Scientist: What kind of surface does this nanobody cover on its target, a type II acyl carrier protein from Actinomycetes?

Colleague: A mostly helical one, where nonpolar side chains lie among charged ones. The structures and outcomes we discuss are all computational predictions, with no experiment to confirm them.

Scientist: Here is the target: MTQAPLDVRAQTARLVVEVVTEILPGVDPQLIGGKRHLKDLGADSVDRVEIIAALLDRTRVDAPMSDFSDLPDIDSLIDFLSGAPR

And the starting nanobody: QVQLVETGGGLVQAGGSLRLSCATSGFTLSSKNVGWYRQAPGKERELVASIDSSGYTAYADSVKGRFTISRDNAKNTISLEMNSLKPDDTAVYYCNILGGRFRGGGNWGQGTQVTVSS

Predicted starting complex, target first:
């Protein structure tokens, strides 16, 4: 039986919140999600790189950072990370 | 054990250039996203340049156009070419694997001091 995608997505969403709050400690965790972009939370270009790099390390996803440049929002980021092969 | 050894720092006049080098061991450099950080006295360590495993680069706004990161996977080295140096670039410079700052204070090298005089 394959694992439910919702469990993986929920775990990935929690991880995204954890990483973003570590790198942007002034951000309200309730704002980390949905249709917001990381730049809407105050991330500059190196903040975004550091967030993505931490997430790739923690999730063990094998993808280049350029795959993330066109993602429009945090939901898309969570979907990408939770659906990527490990 | 991950090891990172930074070299190439020194004292330079404003407008000058330096090239930093980072010798890596204990991990497969070709599979890692890496970068250069700097820390000025009394400030937090900040990422200034990064290069991913595919060669995609990013730079902090404060150094864009002046700094160039590169990697040589065969020699296990990461380099930072710094041009048009300013006094505000004065800091200890460190290389590291990106994203690892969450887990490892023990993975940092001693860094290399860059001092830019006016």
């Amino acid at each position: 039986m394959t694992q439910a995608p919702l469990d993986v997505r929920a775990q990935t969403a929690r991880l995204v919140v954890e990483v973003v709050t570590e790198i942007l400690p002034g951000v309200d965790p309730q704002l980390i999600g949905g249709k917001r972009h990381l730049k809407d939370l105050g991330a500059d270009s190196v903040d975004r790189v550091e967030i993505i790099a931490a997430l790739l390390d923690r999730t063990r996803v094998d993808a280049p950072m350029s795959d993330f440049s066109d993602l429009p929002d945090i939901d898309s980021l969570i979907d990408f990370l939770s659906g990527a092969p490990r | 054990q991950v090891q990172l050894v930074e070299t190439g720092g020194g004292l330079v006049q404003a407008g000058g250039s330096l090239r930093l080098s980072c010798a890596t061991s204990g991990f497969t450099l070709s599979s890692k996203n890496v970068g250069w950080y700097r820390q000025a006295p009394g400030k937090e360590r900040e990422l200034v340049a990064s290069i991913d495993s595919s060669g995609y680069t990013a730079y902090a706004d404060s150094v864009k156009g002046r700094f160039t990161i590169s990697r040589d996977n065969a020699k296990n080295t990461i380099s930072l070419e710094m041009n048009s140096l300013k006094p505000d670039d004065t800091a200890v410079y460190y290389c590291n694997i990106l994203g690892g700052r969450f887990r490892g204070g023990g993975n940092w090298g001693q860094g290399t001091q860059v001092t830019v005089s006016s």

I number each chain sequentially, without an antibody scheme. The best design so far is the template, and each variant is made from it and compared with it. What do you expect from Phe102→Tyr/Arg103→Gly in the binder's CDR3?

Colleague: It likely impairs binding. Phe102 lies against the target's Val19, Glu22, Ile23 and Ala54, while Arg103 sits near another positive charge, target Arg58. The variant cannot be placed reliably, so I can't describe its contacts or blame either change.

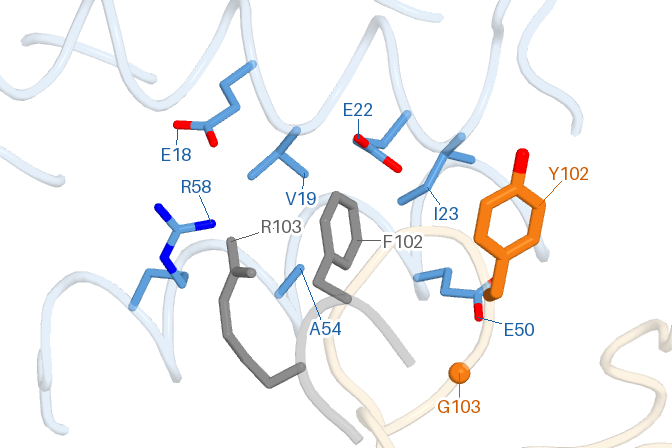
Phe102→Tyr/Arg103→Gly laid onto the template's pose near target Val19, Glu22, Ile23 and Arg58, with old side chains gray, new ones orange and target residues blue. Each close-up shows one of several predicted models, with close polar atoms joined by dashes; the text follows the consensus of the predictions, so the two can differ.

Scientist: What happens to affinity with Asp52→Met/Arg103→Met?

Colleague: Predicted affinity falls sharply. Asp52 in CDR2 touches target Met65, and Arg103 neighbors target Arg58. Methionine removes the charge at both positions, but no dependable pose emerges to explain the loss.

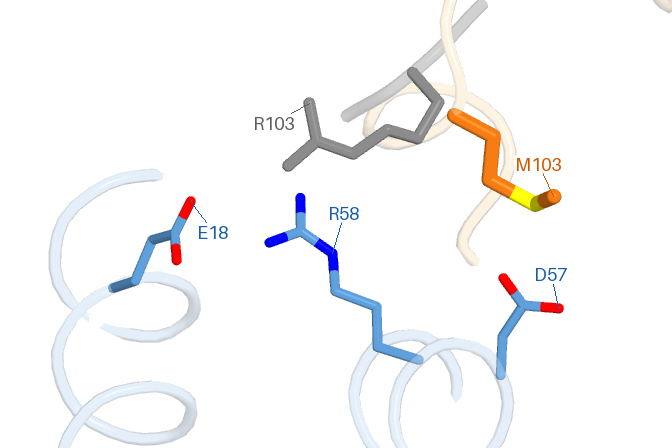
Arg103→Met with target Glu18, Asp57 and Arg58.

Scientist: True or false: Gly99→Tyr strengthens binding.

Colleague: False, modelled binding gets weaker. This CDR3 glycine just grazes target Ala53 and Ala54. The variant's placement is uncertain, but a ring may need more room or a different loop shape.

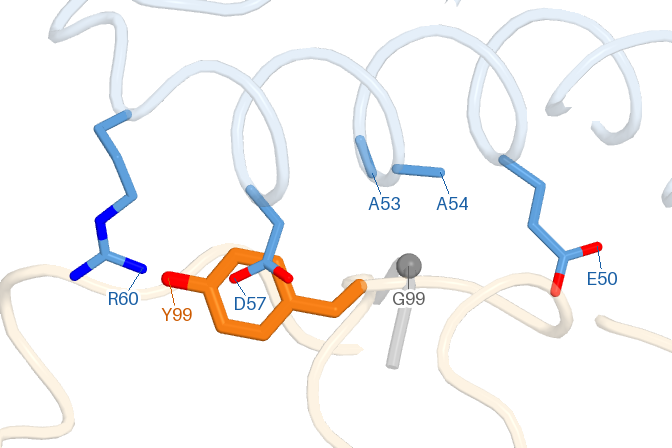
Gly99→Tyr laid onto the template's pose, with target Ala53, Ala54 and Asp57.

Scientist: Does Gly100→Pro/Arg101→Ser improve, impair or maintain binding?

Colleague: It likely improves it, and this variant becomes the template. In CDR3, Pro100 rests against target Asp57, where glycine had no lasting contact. Ser101 gives up arginine's salt bridge to target Glu50, while binder Arg103 now reaches target Glu22. Proline may steady the loop, though the two changes share the credit.

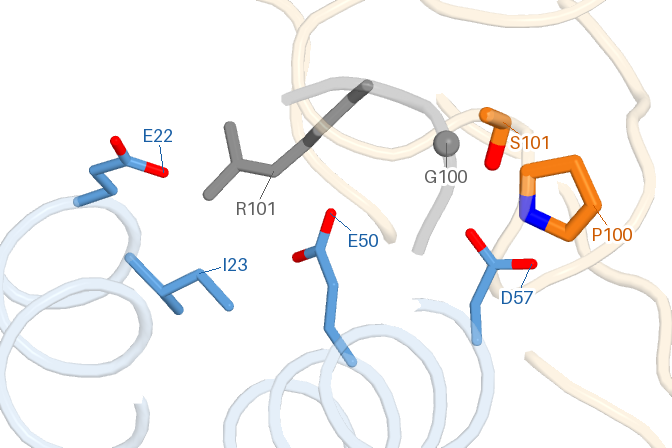
Gly100→Pro/Arg101→Ser with target Glu22, Glu50 and Asp57.

Scientist: How does affinity respond to Arg103→His?

Colleague: It is predicted to fall. The template's Arg103 forms a salt bridge with target Glu22. Histidine, shorter and mostly neutral, hydrogen-bonds to target Arg58 instead, and binder Phe102 loses target Val19 and Glu22. CDR2 gains contacts with target Met65 and Ser69, apparently too little to compensate.

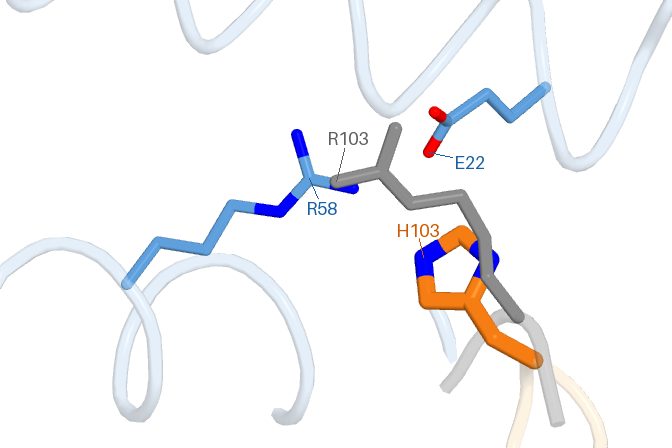
Arg103→His with target Glu22 and Arg58.

Scientist: Is it true that Asn33→Val/Ser50→Gly strengthens binding?

Colleague: No, predicted binding is essentially unchanged, so the template stays. Valine in CDR1 meets target Met65, as asparagine did. In CDR2, glycine loses serine's faint touch on target Val49, which binder Ala58 now contacts. Binder Asp52 also hydrogen-bonds to the target backbone at Met65, with no net benefit.

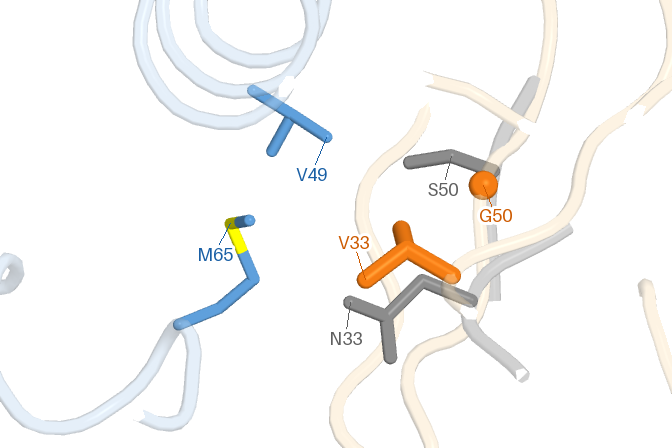
Asn33→Val/Ser50→Gly with target Val49 and Met65.

Scientist: What is your estimate for Asn33→Val/Gly99→Tyr?

Colleague: It likely impairs binding severely. Val33 keeps target Met65, but Tyr99 only brushes target Asp57, leaving the alanines that glycine approached. The binder shifts, and its Phe102 comes away from target Val19, Glu22 and Ile23. I suspect the tyrosine, since it also hurt on its own.

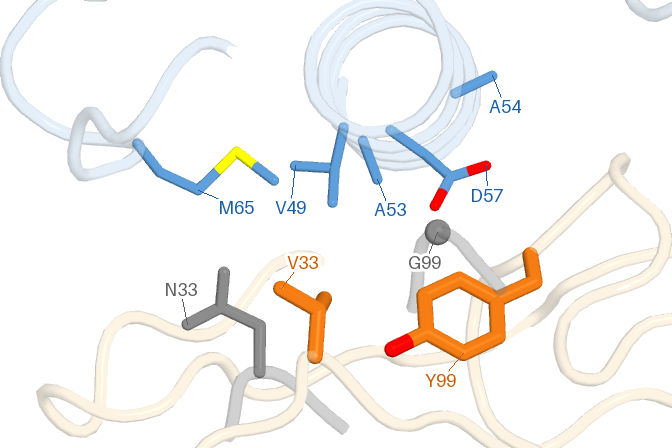
Asn33→Val/Gly99→Tyr with target Ala53, Ala54, Asp57 and Met65.

Scientist: What happens to affinity when Ser50→Ile is introduced?

Colleague: Computed affinity drops steeply. Binder Ser50 lightly touches target Val49, which might seem a good partner for isoleucine, yet the variant finds no trustworthy pose. Since glycine was tolerated here in a pair, there may be room only for something small.

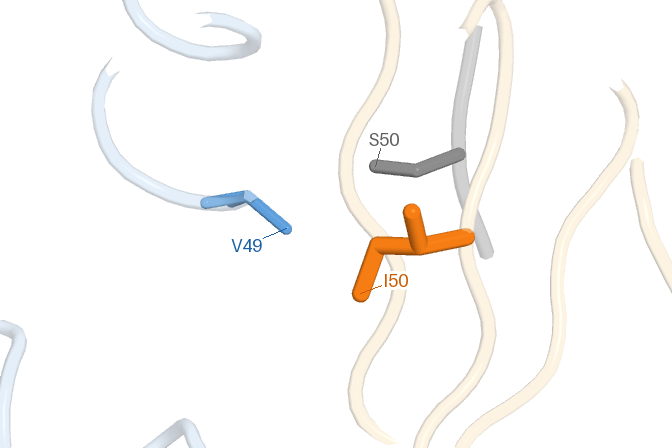
Ser50→Ile with target Val49.

Scientist: True or false: Pro100→Ser/Phe102→Tyr tightens binding.

Colleague: False, binding is expected to weaken. Ser100 loses proline's contact with target Asp57. Tyr102 keeps target Val19, Glu22 and Ala54 and hydrogen-bonds to target Arg58, but leaves target Ile23. Binder Arg103 also stops nestling against target Glu22. A looser loop could be responsible, though neither change is isolated.

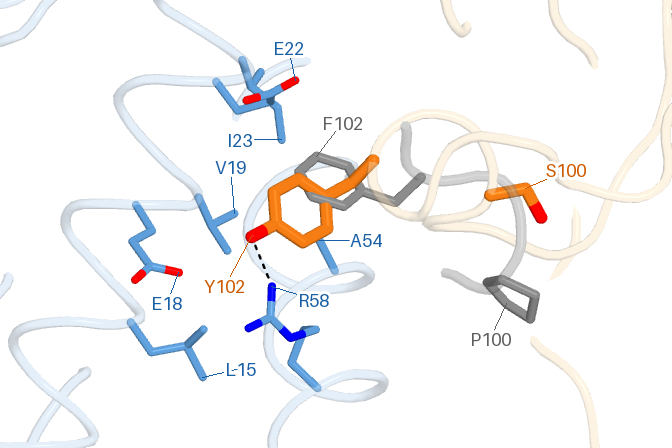
Pro100→Ser/Phe102→Tyr with target Val19, Glu22, Ile23, Ala54 and Arg58.

Scientist: Would Tyr59→Ile/Gly99→Leu improve, impair or maintain binding?

Colleague: It likely impairs it. Tyr59 in CDR2 skims target Ser45 and Val46, and Ile59 makes a backbone hydrogen bond to that serine. Leu99 finds no steady partner, however, and binder Phe102 and Arg103 lose contact with target Val19 and Glu22, respectively. That fits the idea that bulk at position 99 disturbs CDR3, without proving it.

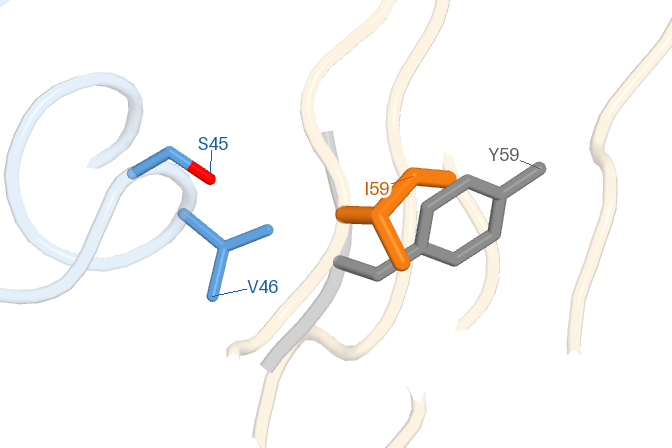
Tyr59→Ile with target Ser45 and Val46.

Scientist: Where does affinity go with Leu98→Ile/Arg103→Lys?

Colleague: It holds steady in the prediction, and we keep the template. In CDR3, Leu98 is at the fringe of target Val49 and Ala53, whereas isoleucine sits against target Glu50 and Ala53. Lysine preserves the salt bridge to target Glu22 without the close approach to target Arg58. Both changes conserve the chemistry, which may be why even extra CDR2 contacts with target Met65 make little difference.

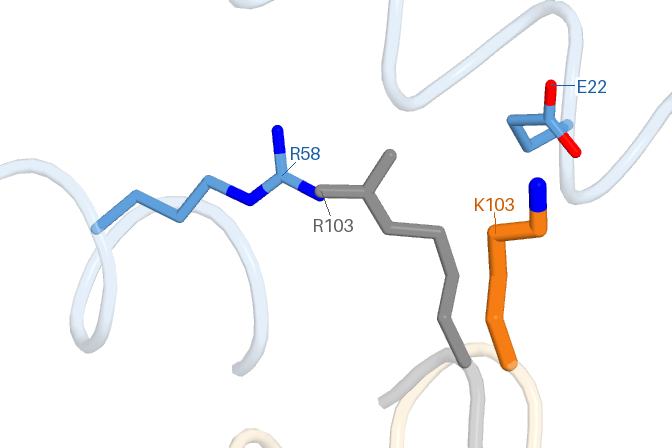
Arg103→Lys with target Glu22 and Arg58.

Scientist: True or false: Asn33→Ile strengthens binding.

Colleague: True, predicted binding improves, and this is the new template. Asparagine lay against target Met65, while isoleucine settles on target Ala53. Binder Tyr56 now meets that methionine, binder Asp52 hydrogen-bonds to its backbone, and binder Arg103 is no longer close to target Arg58. A nonpolar side chain plausibly suits this greasy patch, and isoleucine reaches further than the valine tried earlier.

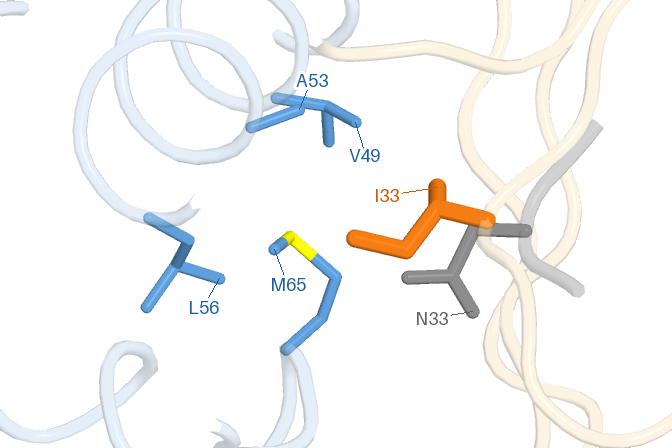
Asn33→Ile with target Val49, Ala53, Leu56 and Met65.

Scientist: How would you judge Asp52→Phe?

Colleague: It likely impairs binding badly. Asp52 both touches target Met65 and hydrogen-bonds to its backbone. Phenylalanine's side chain is larger and cannot make that bond, and the variant has no convincing placement. With the earlier methionine variant, this suggests that the position prefers something short and polar.

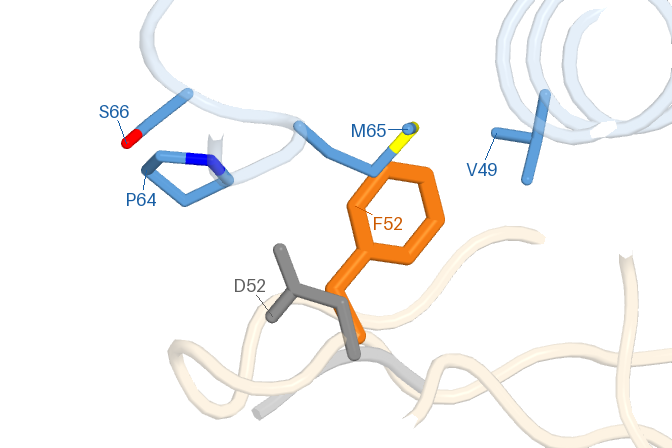
Asp52→Phe laid onto the template's pose, with target Pro64, Met65 and Ser66.

Scientist: What does Tyr59→Lys do to affinity?

Colleague: Modelled affinity stays about level, so the template stands. Lys59 replaces tyrosine's glancing contacts with a backbone hydrogen bond to target Ser45, as isoleucine did, so that bond seems to need no particular side chain. Binder Ala58 gains target Val46, but binder Ile33 leaves target Ala53, and the Tyr56 contact and Asp52 hydrogen bond with target Met65 disappear. Gains and losses may cancel.

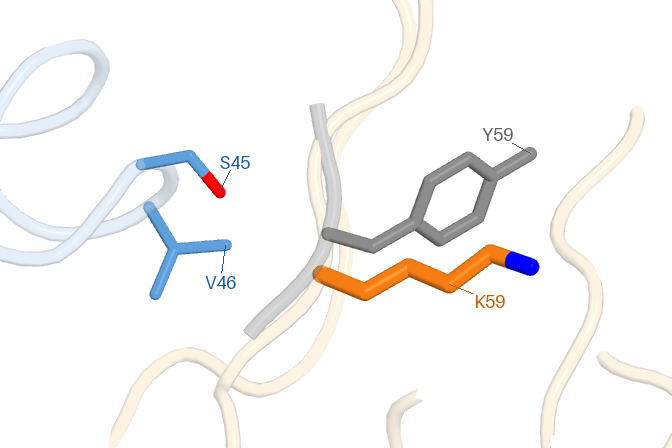
Tyr59→Lys with target Ser45 and Val46.

Scientist: Is it true that Ala58→Val/Phe102→Tyr strengthens binding?

Colleague: Yes, the prediction improves, and the variant becomes the template. In CDR2, valine keeps alanine's contact with target Ser45 and extends to target Val49. Tyr102 gives up target Val19, holds target Glu22, Ile23 and Ala54, and hydrogen-bonds to target Arg58. Binder Tyr37 in the framework hydrogen-bonds to target Glu50, binder Tyr56 reaches target Ser66, and binder Asp61 moves clear of the like-charged target Asp44. Tyr102 also appeared in two weaker variants, so the credit belongs to the pair.

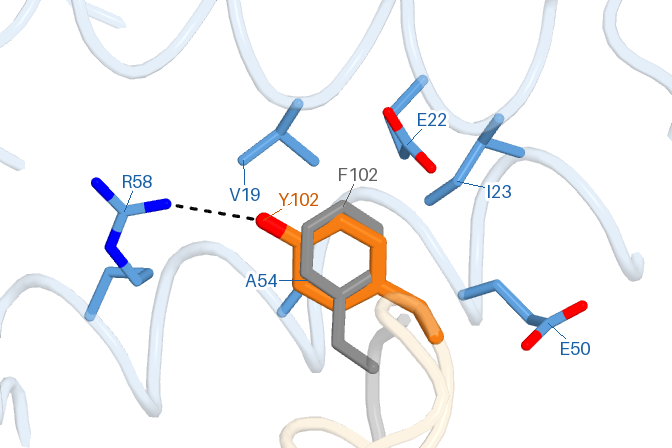
Phe102→Tyr with target Val19, Glu22, Ile23, Ala54 and Arg58.

Scientist: What is your estimate for Tyr56→Leu/Tyr102→Gly?

Colleague: It likely impairs binding. Tyr56 in CDR2 covers target Met65 and Ser66, while leucine hardly reaches the methionine. Gly102 loses all of tyrosine's contacts, and binder Asp52 loses its hydrogen bond, although binder Val58 gains target Val46. Removing both rings probably leaves too much surface uncovered, but I can't apportion the loss.

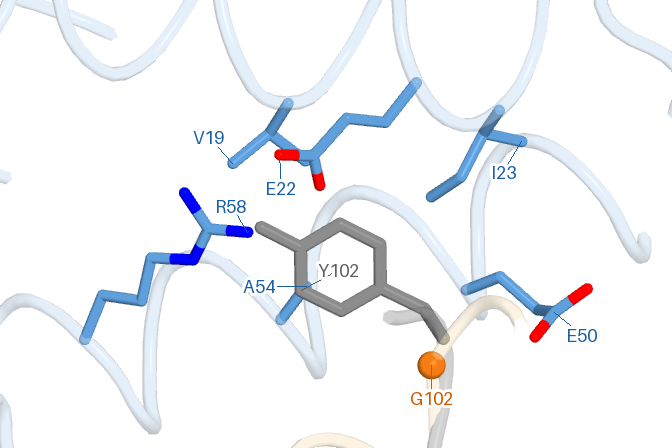
Tyr102→Gly with target Glu22, Ile23, Ala54 and Arg58.

Scientist: Which design comes out best overall?

Colleague: The one carrying Asn33→Ile/Ala58→Val/Gly100→Pro/Arg101→Ser/Phe102→Tyr. It is predicted to bind far better than the start, with a confidently modelled interface.

Its sequence is: QVQLVETGGGLVQAGGSLRLSCATSGFTLSSKIVGWYRQAPGKERELVASIDSSGYTVYADSVKGRFTISRDNAKNTISLEMNSLKPDDTAVYYCNILGPSYRGGGNWGQGTQVTVSS

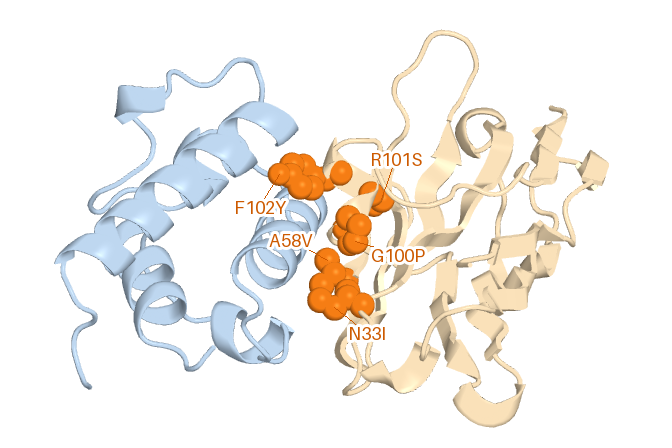
The whole final complex, with the target pale blue, the binder pale orange and side chains that differ from the start as orange spheres.

Scientist: So what does this target want from a binder?

Colleague: The predictions favor nonpolar cover for its exposed helices. Binder Ile33 lies on target Ala53 and Met65, with binder Leu98 also on that alanine. Binder Val58 meets target Ser45 and Val49, and framework Leu47 and Ala60 cover target Val46. In CDR3, the favored design has proline at 100 against target Asp57 and an aromatic ring at 102 over target Glu22, Ile23 and Ala54. Another ring, binder Tyr56, covers target Met65 and Ser66.

Polar groups appear useful where they have a partner: binder Asp52 at the backbone of target Met65, binder Tyr37 at target Glu50, and the binder's Tyr102 hydroxyl at target Arg58. A long, positive side chain at binder position 103 fares better than histidine, although its salt bridge to target Glu22 is absent from the final model. Binder position 59 seems tolerant, and the starting salt bridge from Arg101 is dispensable.

The predictions argue against bulk at binder positions 50 and 99, large nonpolar replacements for Asp52, and removing the rings at 56 and 102 together. They also caution against judging a change by its new contacts alone, since those can come at the cost of contacts elsewhere.